# Point mutations in a minibinder against a Vibrio parahaemolyticus recombinase family protein

The target is a recombinase family protein from Vibrio parahaemolyticus.

Target sequence: MEALLRFIQPGDHINVHSIDRLARNLKDLRMLIDEVTAKKCSIQFHKENLLFTSEKNTFQDLMLNMLGAVAEFERTIINERRLEGI

Starting minibinder sequence: MTKRLREAFRQGLEYVKDPDLRRDHEAMIAGDFSKRELIRIFKRFIRRTKNPESRRYFKVVLSMLEQ

Predicted complex (target, then binder):
Amino acid sequence: MEALLRFIQPGDHINVHSIDRLARNLKDLRMLIDEVTAKKCSIQFHKENLLFTSEKNTFQDLMLNMLGAVAEFERTIINERRLEGI
Amino acid sequence: MTKRLREAFRQGLEYVKDPDLRRDHEAMIAGDFSKRELIRIFKRFIRRTKNPESRRYFKVVLSMLEQ
Repeated sequence: MEALLRFIQPGDHINVHSIDRLARNLKDLRMLIDEVTAKKCSIQFHKENLLFTSEKNTFQDLMLNMLGAVAEFERTIINERRLEGI
Repeated sequence: MTKRLREAFRQGLEYVKDPDLRRDHEAMIAGDFSKRELIRIFKRFIRRTKNPESRRYFKVVLSMLEQ
């Protein structure tokens, strides 16, 4: 997907079947979405019915914030499992 | 649950339109649930909601949790 970012043009619309098809973790997904919208492109996840564009809206902003929050939460879980699994 | 996640869920309350599910969502925010428990909670929300906007919100969160 990093190669895709090098070739997209302003106004392009990227269609993705689902969030899990695009990135291996939520941190990378957040960064990718930020880069796509910064280039004035849009990206749509059809399974989730979720659209990110360069235009700000309340739902998009919430979902970006949620994505970061869930990613942080998952990192906390991973660390706890390592500590418990002596 | 982390403070950041609780705050994100609190902001998400705007999209929870069913009164009974709004009450359940608030109880979830106040609780302390594992990732697996949150997945079960959001699957239940998806099954029970009558509101398409709420269902969309729940599905997006579930996809993030199941990532």

All structures and binding outcomes here are computer predictions, not measurements.

## Trial 1: S63->V

The S63->V variant is predicted to keep about the strength of the starting design, which is the current lead. S63, in the binder's fourth helix, rests against target E48 and hydrogen-bonds to it. Valine stays in contact but has no hydroxyl to make the bond. Elsewhere, binder Y57 reaches target L62, while binder Q11 and Q67 lose their hydrogen bonds to the target. The bond to E48 appears dispensable when a small, neutral side chain fills the site. The lead is unchanged.

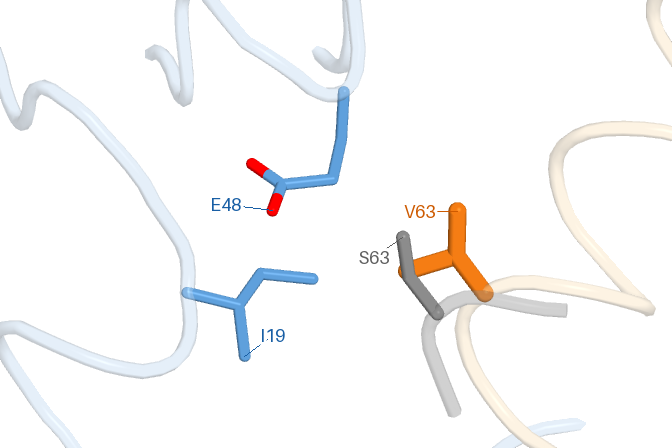
S63->V beside target I19 and E48, with the old side chain in gray, the new one in orange and target residues in blue. Each close-up shows one of several predicted models, with close polar atoms joined by dashes; the text counts only contacts that most of the models share.

## Trial 2: R56->Q

The R56->Q variant's modelled grip on the target is about as tight as before. Binder R56, also in the fourth helix, hydrogen-bonds to the backbone of target N49 and lies against target F59. Glutamine is shorter and uncharged but makes both contacts, suggesting that neither needs a positive charge. The starting design remains the lead.

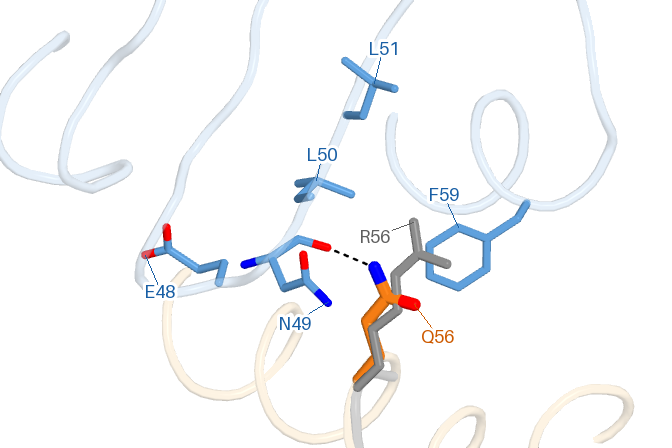
R56->Q with target E48, N49, L50, L51 and F59.

## Trial 3: E14->D

In the computational screen, E14->D is predicted to leave binding essentially unchanged. E14, in the binder's first helix, only grazes target T58. Aspartate keeps the charge but is one carbon shorter and makes no consistent contact with the target. There is probably little to lose at so peripheral a position, and the mutation is not retained.

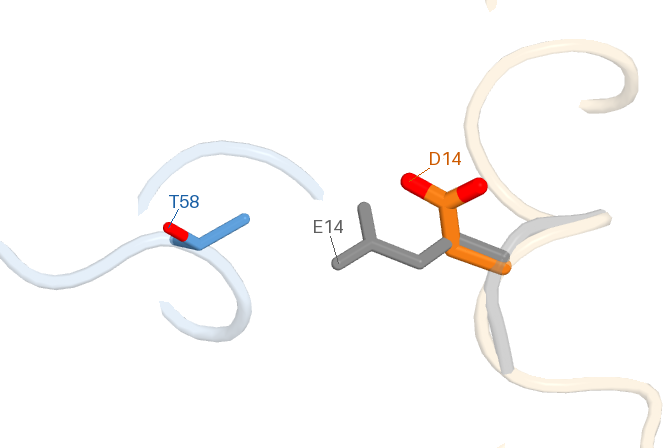
E14->D near target T58.

## Trial 4: L38->A

The predicted effect of L38->A on target engagement is a large reduction. L38, in the binder's third helix, sits against the ring of target F73. With alanine in its place, the binder cannot be placed reliably on the target, so no new contacts can be described. A methyl group is probably too small to cover the ring, and the leucine may also support the binder's own fold. L38 stays.

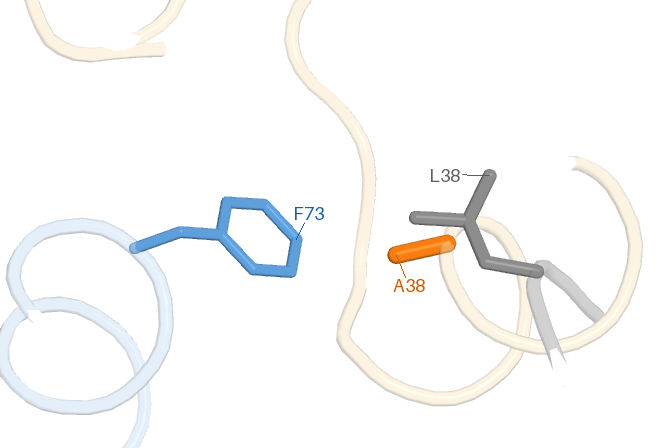
L38->A beside target F73.

## Trial 5: F9->V

Predicted binding with F9->V worsens sharply. F9, in the binder's first helix, contacts target M66, as do binder A8, Y57, V61 and M64. The valine variant yields no trustworthy model of the complex. Valine is hydrophobic, but it is short and branches next to the backbone, so it may leave a cavity in this cluster or weaken the helix. F9 stays.

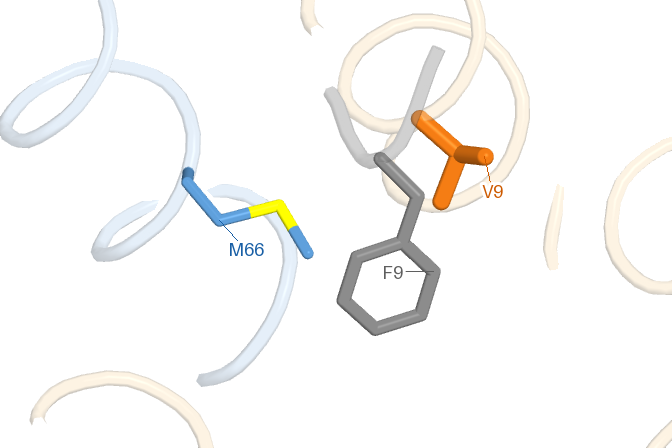
F9->V beside target M66.

## Trial 6: Q67->L

Q67->L is predicted to make the binder stick to the target more tightly. Q67, the binder's C-terminal residue, touches target D20 and L26 and hydrogen-bonds to the backbone of target A23. Leucine gives up that bond but keeps the other contacts and extends to target I19, R24, N25 and L29. Binder M64 also reaches target L26, binder M1 meets target F73, and binder R4 no longer lies close to the similarly charged target R30.

Target I19, L26 and L29 offer a hydrophobic surface, and covering it is plausibly worth more than a hydrogen bond at the end of the chain. The Q67->L variant becomes the current lead, and the next trials build on it.

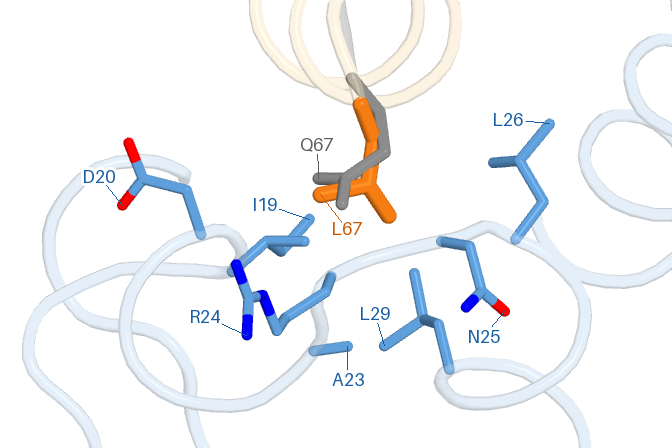
Q67->L among target I19, D20, A23, R24, N25, L26 and L29.

## Trial 7: M64->F

The interaction made by the M64->F variant is predicted to lose strength against the current lead. M64, in the binder's fourth helix, touches target L26, M63, M66 and L67. Phenylalanine keeps L26 but leaves the others for target I19, R24 and N25, a surface that binder L67 already covers in the lead.

Binder F33 and F42 gain contacts with target F73 and V70, respectively. However, the hydrogen bond from binder T2 to target E72, the salt bridge from binder K35 to target E74 and the packing of binder Y15 against target F59 are all lost. Binder R4 also returns toward target R30. A rigid ring seems unable to fit where the flexible methionine does, and M64 stays.

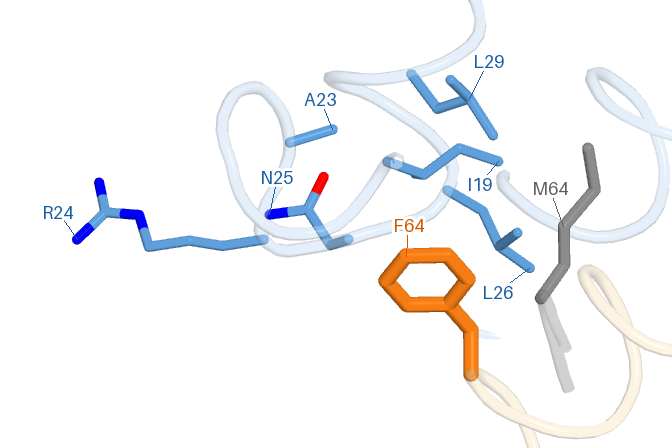
M64->F with target I19, A23, R24, N25, L26 and L29, with the previous binder superimposed on the new pose.

## Trial 8: T2->S

The T2->S variant's predicted hold on the target is no tighter or looser than the lead's. T2, in the binder's N-terminal loop, hydrogen-bonds to target E72 and leans on target F73. Serine keeps a hydroxyl but lacks the methyl group, and it only brushes those residues. Binder K35 meanwhile adds close packing with target E74. The T2 contacts appear to contribute little on their own, and the lead is unchanged.

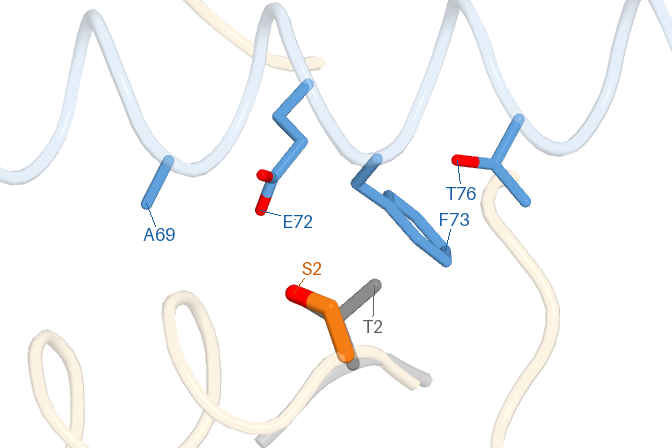
T2->S near target A69, E72, F73 and T76.

## Trial 9: L65->N

L65->N is computed to weaken binding substantially. L65, in the binder's fourth helix, has only marginal contact with target V70. Asparagine touches target L26 and E74, but the binder as a whole shifts. Binder R4 forms a salt bridge with target E72 while approaching the positive target R30, and binder F42 meets target V70. Binder T2 loses its bond to target E72, and binder Y15 and R56 no longer lie against target F59.

Since the leucine hardly meets the target, its role may be to hold the binder's helices in place, a task that suits the polar, helix-disfavoring asparagine poorly. L65 stays.

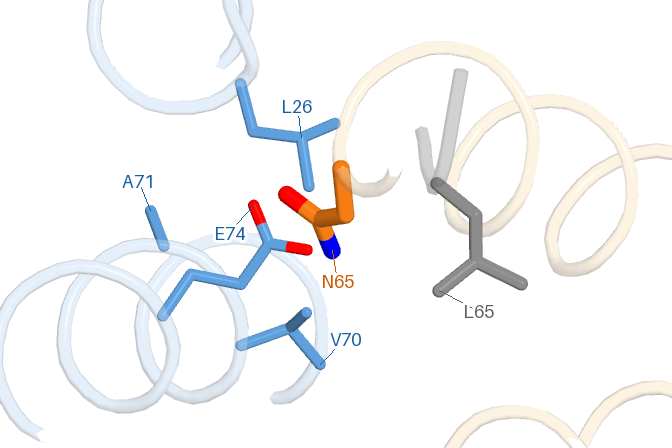
L65->N with target L26, V70, A71 and E74.

## Trial 10: M1->W

With M1->W, predicted target engagement falls far below that of the current lead. The binder's N-terminal methionine touches target F73, and tryptophan does too. However, neighboring binder T2 loses its contacts with target E72 and F73, and binder Q11 loses its hydrogen bond to target N65. The bulky indole may displace the start of the chain. Because T2->S weakens the same T2 contacts without penalty, the contacts do not fully explain the size of the drop. M1 stays.

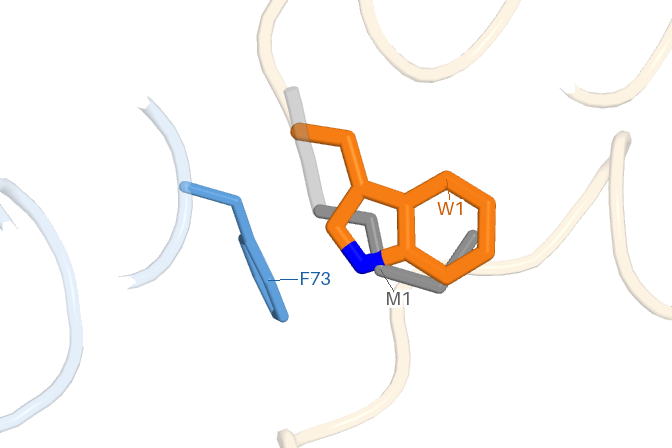
M1->W beside target F73.

## Trial 11: F9->M

Predicted binding with F9->M holds. Methionine preserves the contact that binder F9 makes with target M66, while binder K35 and Y57 add packing against target E74 and F59, respectively. Together with the large predicted loss for F9->V, this suggests that the position needs a hydrophobic side chain with enough reach, though not necessarily a ring. With no clear gain, the lead keeps F9.

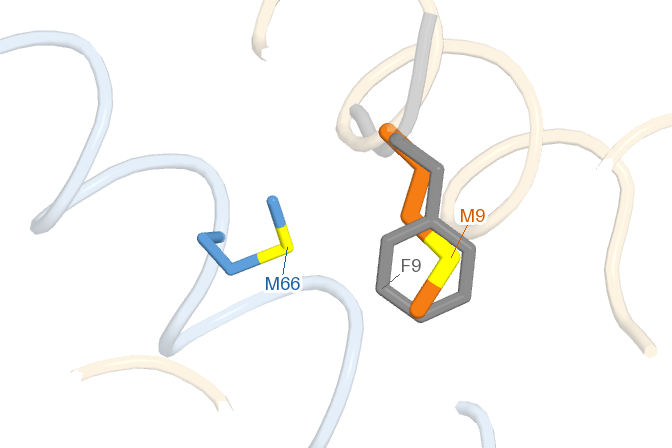
F9->M beside target M66.

## Trial 12: A8->F

Put simply, A8->F is expected to make the binder stick to the target much less tightly. A8, in the binder's first helix, sits against target M66. Phenylalanine spreads to target L62 and M63 as well, but nearby binder residues lose their partners: L5 leaves target V70, F9 leaves target M66, and Q11 no longer bonds to target N65. The ring probably acts as a wedge where alanine lets the helices lie close together. A8 stays.

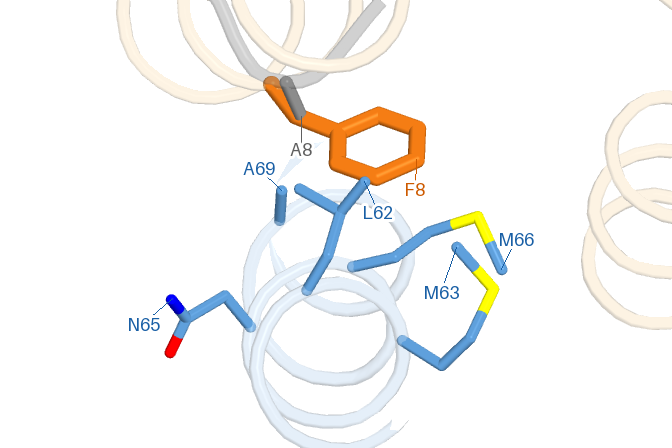
A8->F among target L62, M63, N65, M66 and A69.

## Trial 13: S63->D

The modelled interaction of the S63->D variant is weaker than that of the current lead. Aspartate still touches target E48, but it replaces the hydrogen bond from binder S63 with a close approach of two negative charges. Binder R4 also moves near target R30. Valine loses the same hydrogen bond in trial 1 without a predicted cost, so charge repulsion is the likelier cause. S63 stays.

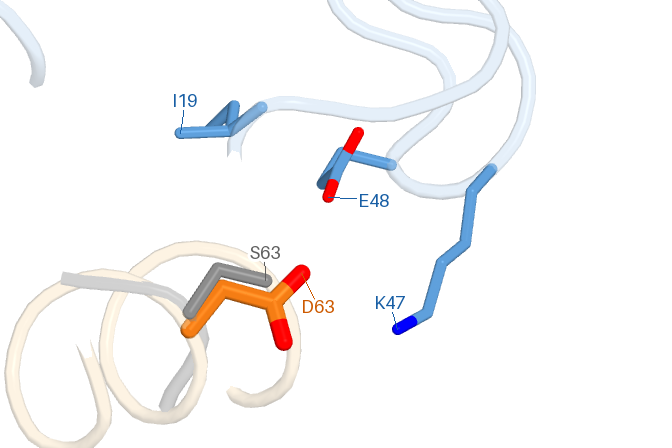
S63->D near target I19, K47 and E48.

## Trial 14: K35->A

The K35->A variant's predicted grip is far looser than before. K35, in the binder's third helix, lies along target F73 and forms a salt bridge with target E74. Alanine does neither and touches target I77 instead, and the binder settles in a different position. Binder M1 and T2 lose their contacts with target F73, and T2 its bond to target E72. As with L65->N, binder R4 pairs with target E72 while nearing target R30, and binder F42 meets target V70.

Lysine appears to anchor this edge with both its hydrocarbon chain and its charged tip, although this trial cannot separate the two. K35 stays.

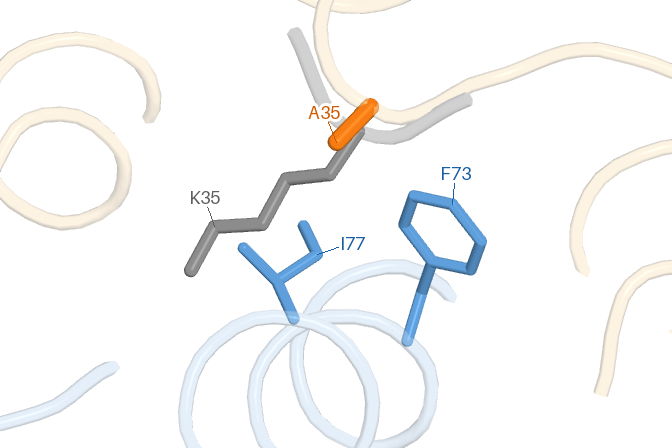
K35->A with target F73 and I77, with the previous binder superimposed on the new pose.

## Trial 15: R56->Q

Introduced into the lead carrying Q67->L, R56->Q is predicted to strengthen binding. As in trial 2, glutamine keeps the arginine's hydrogen bond to the backbone of target N49 and its contact with target F59. The only addition is packing between binder K35 and target E74, which also appears with T2->S and F9->M without benefit. The contacts therefore do not explain the gain, and the neutral result in trial 2 suggests that it may depend on the rest of the sequence. The variant with Q67->L + R56->Q becomes the current lead.

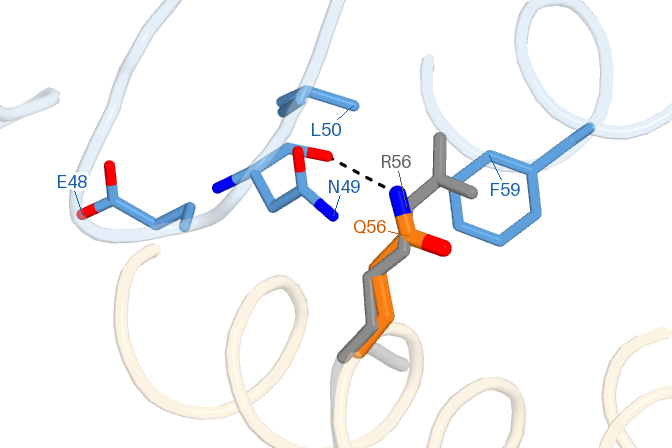
R56->Q with target E48, N49, L50 and F59.

## Trial 16: V61->I

With V61->I, computed target engagement is comparable to that of the current lead. V61, in the binder's fourth helix, contacts target M66, and isoleucine does the same without other changes at the interface. The site seems to have room for an extra carbon but to gain nothing from it. The lead keeps V61.

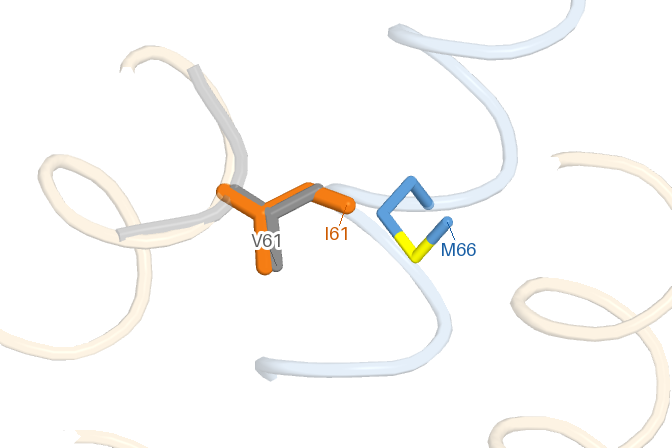
V61->I beside target M66.

## Trial 17: V60->L

Predicted binding with V60->L worsens greatly. V60, in the binder's fourth helix, fits against target L50 and M63. Leucine keeps these contacts and extends to target E48 and F59, and binder Y57 also meets target F59. Binder S63, however, loses both its hydrogen bond and its packing with target E48. The bond alone seems dispensable, so the longer side chain more likely crowds the site and disturbs how the helix sits. V60 stays.

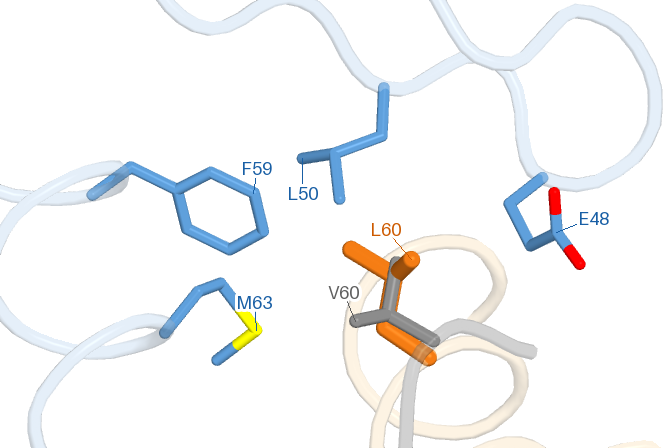
V60->L among target E48, L50, F59 and M63.

## The resulting design

The best design overall carries Q67->L + R56->Q. Its interface is modelled with confidence, and it is predicted to bind far better than the starting design.

Final sequence: MTKRLREAFRQGLEYVKDPDLRRDHEAMIAGDFSKRELIRIFKRFIRRTKNPESRQYFKVVLSMLEL

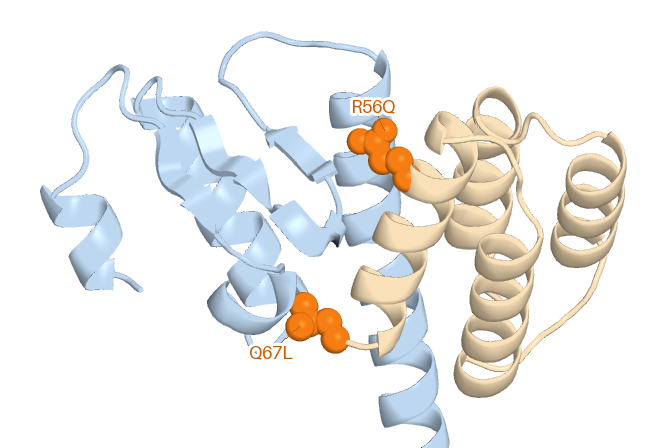
The whole final complex, with the target in pale blue, the binder in pale orange and the side chains that differ from the start as orange spheres.

## What the predictions favor against this target

The predictions favor close, size-matched hydrophobic packing along the target helix that bears M63, M66, V70 and F73. Around target M66, the binder does best with a small residue at position 8, a long hydrophobic one (F or M) at 9, V or I at 61, and flexible methionine at 64. Compact V60 suits target L50 and M63. Binder L5, Y15 and Y57 also line this face, but are untested.

At one edge, target F73 and E74 favor leucine at binder position 38 and lysine at 35. At the other, the patch around target I19 and L26 favors leucine at binder position 67. Glutamine at binder position 56 keeps the bond to target N49 and is preferred once binder L67 is present. Binder position 63 accepts a small, neutral residue, while positions 2 and 14 tolerate conservative changes.

The predictions argue against adding bulk at binder positions 1, 8, 60 and 64, even when the new side chain touches more of the target. They also disfavor short side chains at binder positions 9, 35 and 38, a negative charge facing target E48, and asparagine in place of binder L65, which seems to matter despite making little direct contact.